# Nanobody substitutions at the NifZ interface

The target is the nitrogen fixation protein NifZ from Vibrio.

Target sequence: MEHIVKLSKAFLIENIPDGRFRSFDGNVPEVGDVIALDQGFTFDDGKPGCLVYALGLNGQYRYEALVYETEIGDELGVK

Starting nanobody, numbered sequentially like the target: EVQLVESGGGLVQPGGSLRLSCTTSTSGVIPRSTGWYRQAPGKQRELVASIFRNGRIQYADSMKGRFTISRDNARNTVFLEMNNLTTEDTAVYYCNALIRLRGNRFGFYWGQGTQVTVSS

Modelled complex:
């Protein structure tokens, strides 16, 4: 039987500059977007960050982004 | 020092096919994701296709059915097979990859591009 993997969710509370995201079909990060947290990492300046994805209604990625922890708010964990 | 090298471009007649390659210099590391973009003269760079480490694939809506993205991890290479080409596909094709680096870091990296020209 296969297992199910779920990602935690959060909101963007800051704009994400060019160079820190990859857009699919013209979608860009905006404040208020619901995003899925994928993987933590450390930026070159030593500060903590996370790889995040925004999903459209069809399940396709709208973008992937490298965000500082300070650029996201309240995690909406999904179990 | 991650480098991406595109190859496989060239001149092809309408209806023809090409296979582009994007090779990553960092052996043994599979990019978190790799995408192909293209830029025609005077136009903005646009996504063509993406492949993710987990095998997920996503194409731009306009590219469905003619282009196929795939990966050969042993060669650190991502391919774009382009079929039934038209003059509208003439562009410089770039690969871009999201790569996890030493020291628990991430970065987006661009290649230098390979020219595809579709002409009679």
């Amino acid at each position: 039987m296969e297992h199910i993997v779920k990602l935690s969710k959060a909101f963007l509370i800051e704009n994400i500059p060019d160079g820190r995201f990859r857009s699919f079909d013209g979608n860009v990060p905006e404040v208020g977007d619901v995003i899925a947290l994928d993987q933590g990492f450390t930026f070159d300046d030593g500060k903590p960050g996370c790889l995040v994805y925004a999903l459209g209604l069809n399940g396709q990625y709208r973008y992937e982004a490298l965000v500082y922890e300070t650029e996201i708010g309240d995690e909406l964990g999904v179990k | 020092e991650v480098q991406l090298v595109e190859s496989g471009g060239g001149l092809v007649q309408p209806g023809g096919s090409l296979r582009l390659s994007c090779t990553t210099s960092t052996s043994g590391v599979i990019p978190r994701s790799t995408g192909w973009y293209r830029q025609a003269p005077g136009k903005q760079r646009e996504l063509v296709a993406s492949i993710f480490r987990n095998g997920r694939i996503q194409y731009a809506d306009s590219m469905k059915g003619r282009f196929t993205i795939s990966r050969d991890n042993a060669r650190n290479t991502v391919f774009l097979e382009m079929n039934n080409l038209t003059t509208e596909d003439t562009a410089v094709y770039y690969c871009n990859a999201l790569i996890r680096l030493r020291g628990n870091r991430f970065g987006f990296y661009w290649g230098q591009g390979t020219q595809v020209t579709v002409s009679s």

All structures and binding outcomes here are computed predictions, not measurements.

Round 1. The binder takes phenylalanine in place of Arg56 and isoleucine in place of Leu98. In CDR2, Arg56 hydrogen-bonds to the target's Gly59 backbone and rests against its Tyr61; in CDR3, Leu98 meets target Leu51 and Leu66. Predicted binding gets worse than in the starting design, and no reliable pose emerges. Phenylalanine cannot make arginine's hydrogen bond and isoleucine branches earlier than leucine, so either could be responsible.

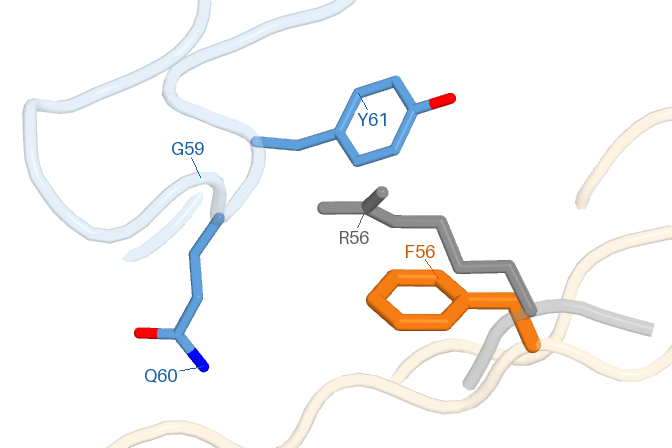
Phenylalanine in place of Arg56 near target Gly59, Gln60 and Tyr61, with the old side chain gray, the new one orange and target residues blue. In every panel, a dashed line is a polar contact in that particular model; only those that persist from model to model count as bonds in the text.

Round 2. Serine goes in place of Gly35 in CDR1 and lysine in place of Asn96 in CDR3. Gly35 grazes target Arg22, to which Asn96 hydrogen-bonds through both backbone and side chain. The pair severely compromises predicted affinity. The model finds no convincing placement, possibly because lysine brings a positive charge beside the arginine.

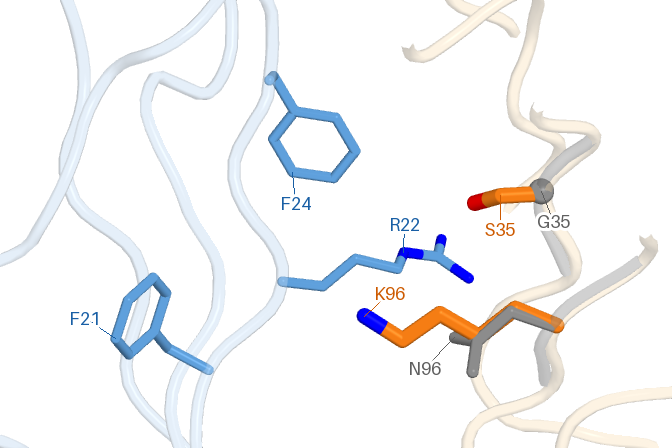
Lysine in place of Asn96 and serine in place of Gly35, overlaid on the earlier pose near target Phe21, Arg22 and Phe24.

Round 3. This round puts valine in place of Thr34, which brushes target Arg22, and serine in place of Arg100, which lies against target Gln39 and hydrogen-bonds to it and to the Gly40 backbone. Engagement will likely be enhanced, and both substitutions carry forward. Val34 remains peripheral and Ser100 has no lasting contact. Binder Tyr37 gains a hydrogen bond to the target's Ser23 backbone, Asn96 and Leu98 add packing, and binder Asp61 no longer sits near the like-charged target Asp25. These indirect changes may outweigh the lost bonds.

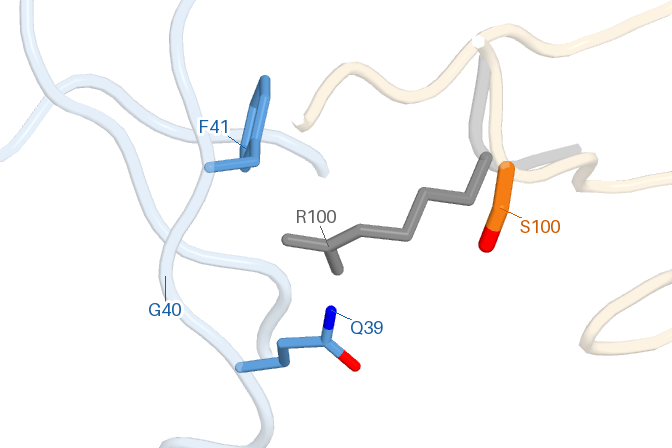
Serine in place of Arg100 near target Gln39, Gly40 and Phe41.

Round 4. The variant has alanine in place of Ser33, which hydrogen-bonds to target Arg22 and Glu64, and methionine in place of Phe106, which packs against target Gln39, Phe41, Leu51 and Leu66. In silico this looks like an upgrade, and it becomes the best design so far. Ala33 only skims its partners, while Met106 keeps the hydrophobic contacts and leaves Gln39. Binder Ser50 gains a hydrogen bond to Arg22, though Asn96 loses some contact there. Flexible methionine may fit the greasy patch better, but its effect is not isolated.

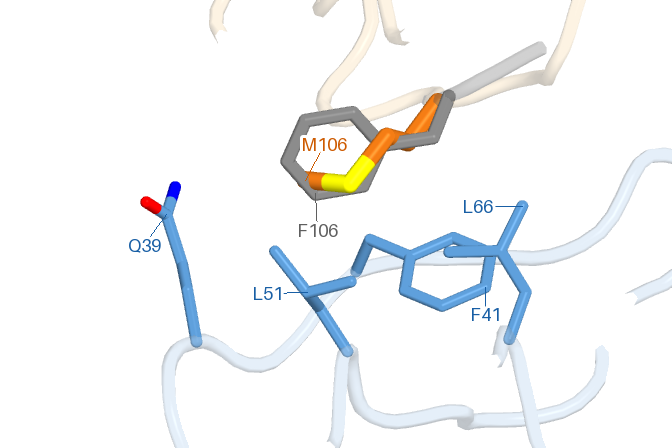
Methionine in place of Phe106 near target Gln39, Phe41, Leu51 and Leu66.

Round 5. Tyrosine goes in place of Gly103, which just reaches target Thr42, and aspartate in place of Phe108, which lies against target Arg20, Phe21, Arg22, Glu64, Ala65 and Leu66. Predicted affinity is greatly diminished versus the best design so far. The pose shifts: Tyr103 finds no steady partner, Asp108 contacts only target Gly19 and Arg20, and binder Arg32 trades its salt bridge from target Asp38 to Glu64. A small carboxylate probably cannot replace the ring's broad packing.

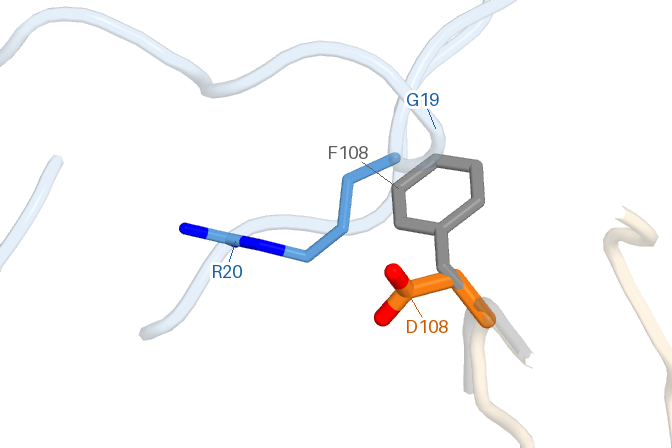
Aspartate in place of Phe108 near target Gly19 and Arg20, with the old binder overlaid on the new pose.

Round 6. The binder takes serine in place of Gly35, at the edge of target Arg22, and phenylalanine in place of Leu98, against target Leu51 and Leu66. Modelled binding gets much worse, without a dependable pose. Either larger side chain may crowd the interface.

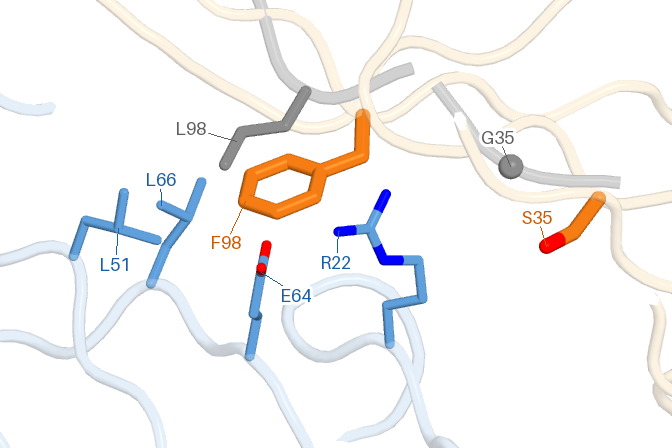
Phenylalanine in place of Leu98 and serine in place of Gly35 near target Arg22, Leu51, Glu64 and Leu66.

Round 7. The substitutions are glutamine in place of Arg56, leucine in place of Gly103 and tryptophan in place of Arg105. The original residues respectively hydrogen-bond to the target's Gly59 backbone, graze its Thr42 and form a salt bridge with its Asp44. The combination heavily compromises predicted affinity, and the placement is uncertain. Losing the charge pair or glycine's flexibility could contribute.

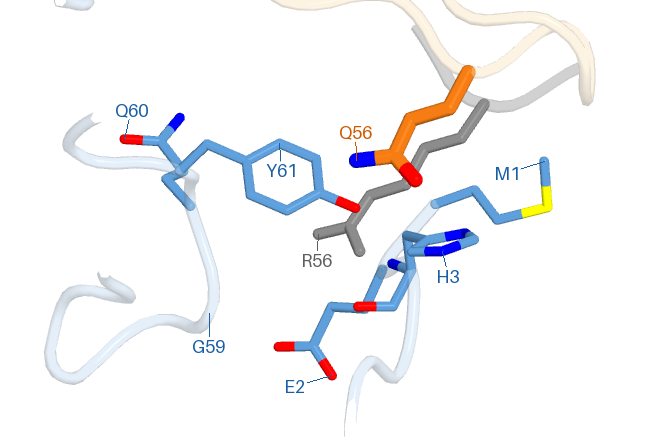
Glutamine in place of Arg56 near target Gly59, Gln60, Tyr61 and the N-terminal residues.

Round 8. Glutamate goes in place of Arg32, tyrosine in place of Phe52 and tyrosine in place of Arg105. Arg32 pairs with target Asp38 and contacts Gln39 and Leu51, Phe52 rests on target Phe24 and Tyr61, and Arg105 pairs with target Asp44. Engagement will likely be impaired. The binder docks differently, with Glu32 on target Val34, Tyr52 by target Gly56, Leu57 and Arg62, and Tyr105 near the target's N-terminus. Removing the arginines and facing Asp38 with an acid plausibly disfavors the original site.

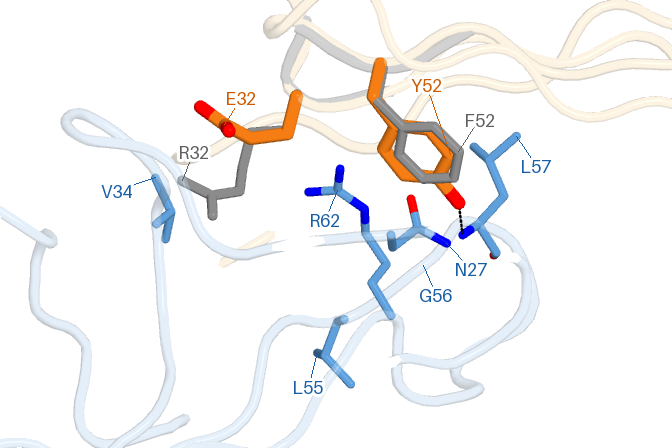
Tyrosine in place of Phe52 and glutamate in place of Arg32 near target Val34, Gly56, Leu57 and Arg62, with the old binder overlaid on the new pose.

Round 9. The variant has proline in place of Ala33, aspartate in place of Gly35 and phenylalanine in place of Gly103. All are light contacts: Ala33 with target Arg22 and Glu64, Gly35 with Arg22, and Gly103 with Thr42. Computationally, this is a major downgrade. No credible pose results, perhaps because proline and the loss of glycines restrict the backbone.

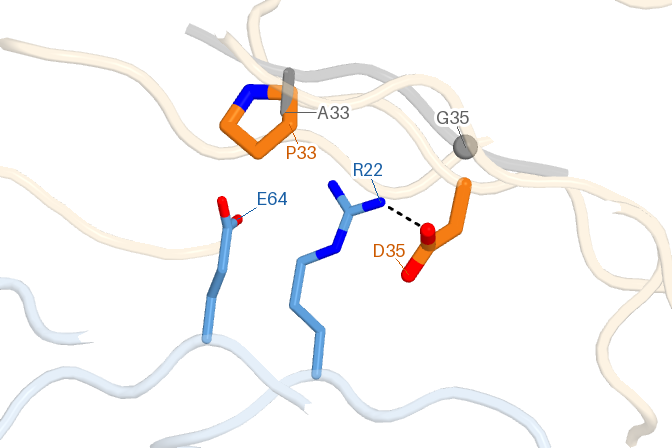
Proline in place of Ala33 and aspartate in place of Gly35 near target Arg22 and Glu64.

Round 10. This round puts valine in place of Leu98, which meets target Leu51 and Leu66, and alanine in place of Arg105, the partner of target Asp44. Predicted affinity falls far below the best design so far, and the pose is unresolved. Shortening these side chains probably sacrifices both hydrophobic reach and the salt bridge.

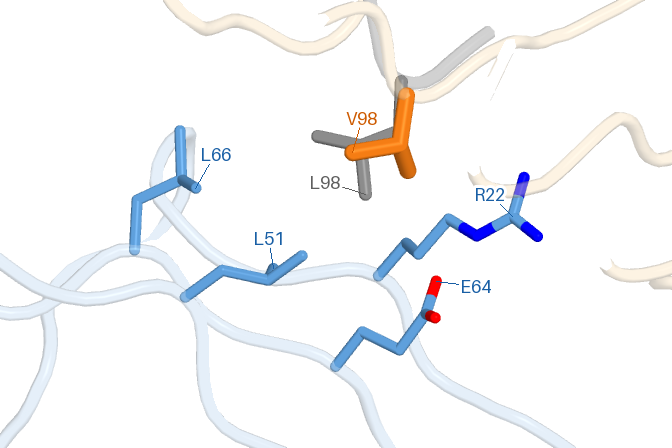
Valine in place of Leu98 near target Arg22, Leu51, Glu64 and Leu66.

Round 11. The binder takes arginine in place of Ser50, leucine in place of Phe52 and tyrosine in place of Arg105. Ser50 hydrogen-bonds to target Arg22 and touches Phe24, Phe52 lies on target Phe24 and Tyr61, and Arg105 pairs with target Asp44. Computed binding gets much worse, with no trustworthy pose. Repulsion from Arg22, lost aromatic packing and the missing salt bridge are all possible causes.

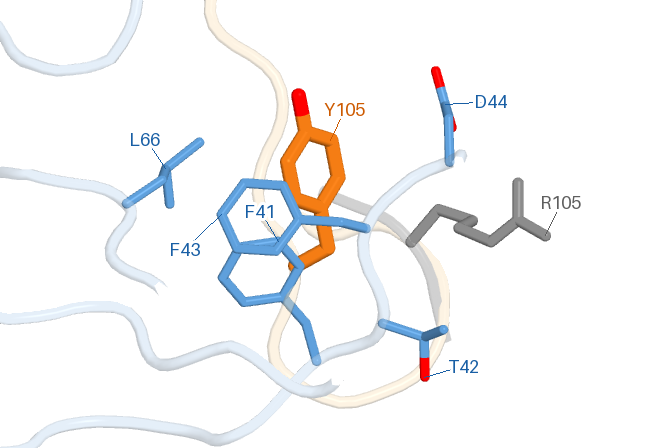
Tyrosine in place of Arg105, overlaid on the earlier pose near target Phe41, Thr42 and Asp44.

Round 12. Serine goes in place of Val29, threonine in place of Ala33 and serine in place of Asn54. Only Ala33 keeps any contact, skimming target Arg22 and Glu64. The set boosts predicted affinity, and all three substitutions carry forward. Thr33 packs against target Phe24 and Glu64 and hydrogen-bonds to Glu64 and, through its backbone, to Arg22. Binder Tyr37 and the Asn96 backbone also bond to Arg22, while Ser50 lets go. With the new serines making no steady contact, threonine's hydroxyl and methyl are the likeliest, though unproven, explanation.

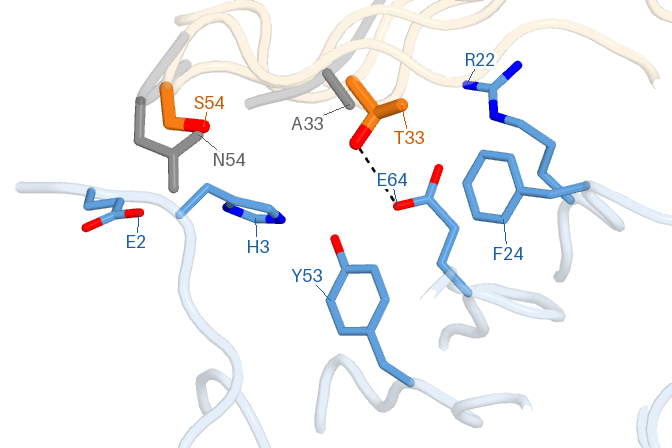
Threonine in place of Ala33 and serine in place of Asn54 near target Arg22, Phe24, Tyr53 and Glu64.

Round 13. The variant has tyrosine in place of Ser50, which touches target Phe24, and lysine in place of Phe108, which covers target Arg20, Phe21, Arg22, Glu64 and Leu66. Engagement will likely be badly impaired, and no firm pose is found. Lysine puts a positive charge near the target's arginines, and tyrosine may be too bulky.

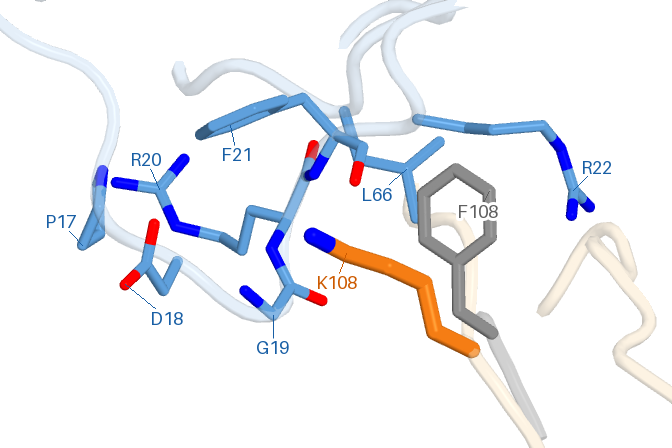
Lysine in place of Phe108, overlaid on the earlier pose near target Arg20, Phe21, Arg22 and Leu66.

Round 14. The substitutions are threonine in place of Ser50, valine in place of Leu98 and aspartate in place of Gly103. The old residues touch target Phe24, the Leu51 and Leu66 pair, and, faintly, Thr42, respectively. In silico this is a large step down. Thr50 retains Phe24, but Val98 loses Leu66 and Asp103 has no stable contact. Valine appears too short to span the patch, although the other substitutions may contribute.

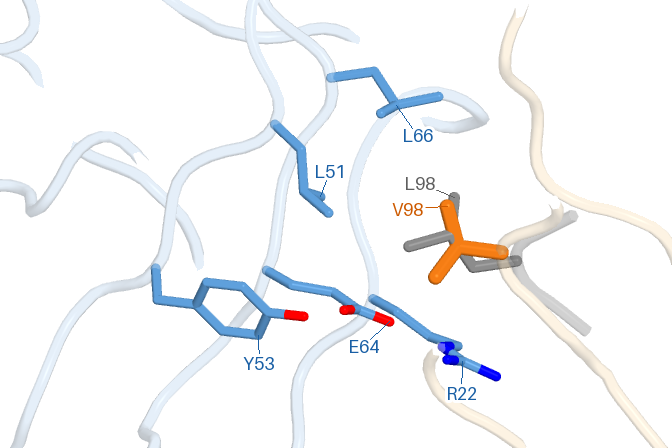
Valine in place of Leu98 near target Leu51, Tyr53, Glu64 and Leu66.

Round 15. Glycine goes in place of Ser50, valine in place of Ser54 and alanine in place of Gly107. Ser50 rests on target Phe24, Ser54 has no steady partner, and Gly107 brushes target Leu66. Predicted affinity is sharply diminished. Gly50 and binder Thr33 both lose Phe24, while Val54 and Ala107 add no contacts. These modest changes do not fully explain the drop.

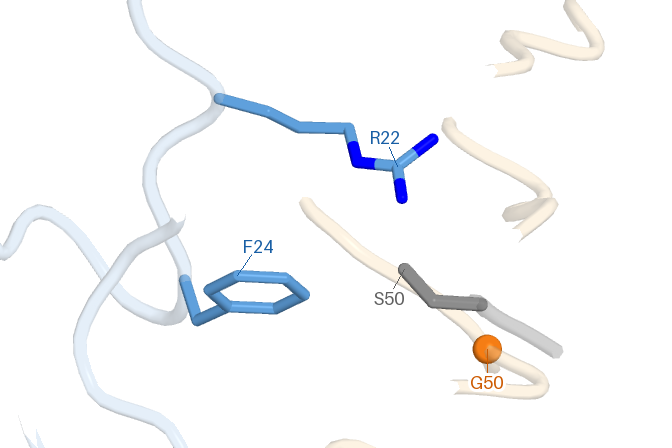
Glycine in place of Ser50 near target Arg22 and Phe24.

Round 16. The binder takes aspartate in place of Gly35, beside target Arg22, and isoleucine in place of Gln58, which packs against target Gln60 and Tyr61 and hydrogen-bonds to Gln60 and the Tyr61 backbone. Modelled binding gets far worse, leaving the pose in doubt. Isoleucine's side chain cannot hydrogen-bond, and position 35 may lack room for any side chain.

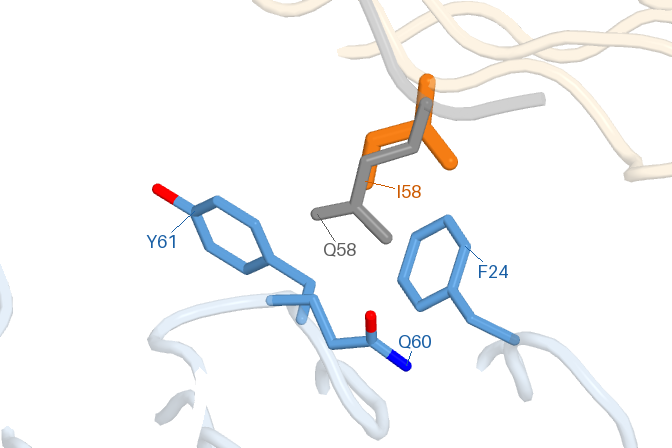
Isoleucine in place of Gln58 near target Phe24, Gln60 and Tyr61.

Round 17. This round puts arginine in place of Ser54, which makes no lasting contact, and isoleucine in place of Leu98, which meets target Leu51 and Leu66. The pair strongly compromises predicted affinity. Arg54 finds no partner, and Ile98 leaves the leucines for target Glu64. The patch seems to need leucine's shape as well as its hydrophobicity.

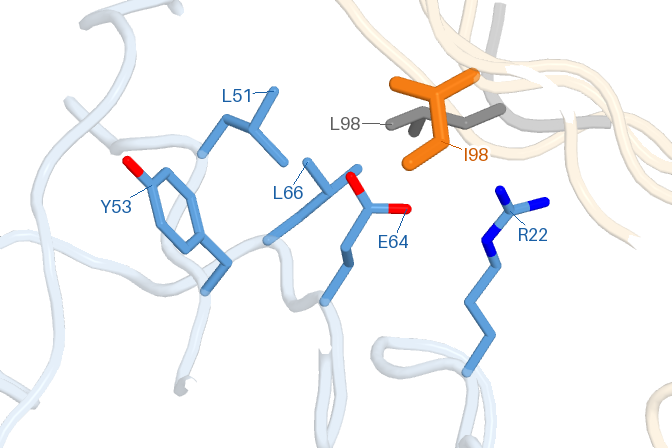
Isoleucine in place of Leu98 near target Leu51, Tyr53, Glu64 and Leu66.

The best design overall comes from round 12 and carries Ser29, Thr33, Val34, Ser54, Ser100 and Met106. It is predicted to bind far better than the start, with a confidently modelled interface.

Final sequence: EVQLVESGGGLVQPGGSLRLSCTTSTSGSIPRTVGWYRQAPGKQRELVASIFRSGRIQYADSMKGRFTISRDNARNTVFLEMNNLTTEDTAVYYCNALISLRGNRMGFYWGQGTQVTVSS

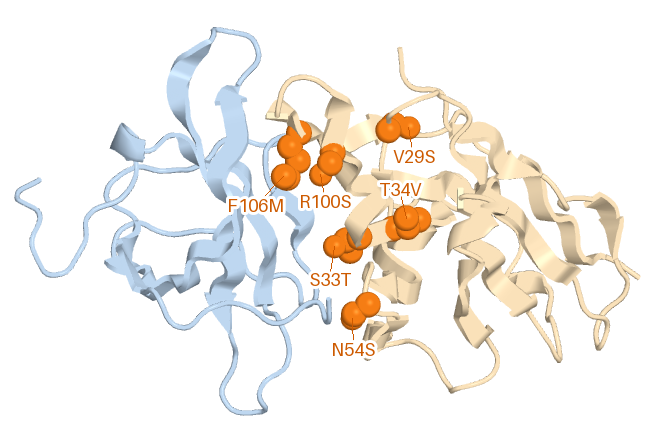
The final complex, with the target pale blue, the binder pale orange and side chains that differ from the start as orange spheres.

The predictions favor hydrophobic CDR3 side chains over the target's Phe41, Leu51 and Leu66 patch, with leucine at binder position 98 and methionine at 106, plus an aromatic ring at 108 reaching target Arg20 to Arg22. Target Arg22 takes hydrogen bonds from binder Thr33, Tyr37 and Asn96. Binder Leu47, a small Ser50 and Phe52 cover target Phe24, while Arg56 and Gln58 offer polar groups to the target's Gly59 to Tyr61 loop. Arginines at binder positions 32 and 105 complement target Asp38 and Asp44.

The predictions disfavor replacing binder Leu98, Ser50 or the salt-bridging arginines, putting a charge at 96 or 108, and adding side chains at Gly35 or Gly103. Because every round combines substitutions, these preferences are inferences, best supported where the pattern recurs.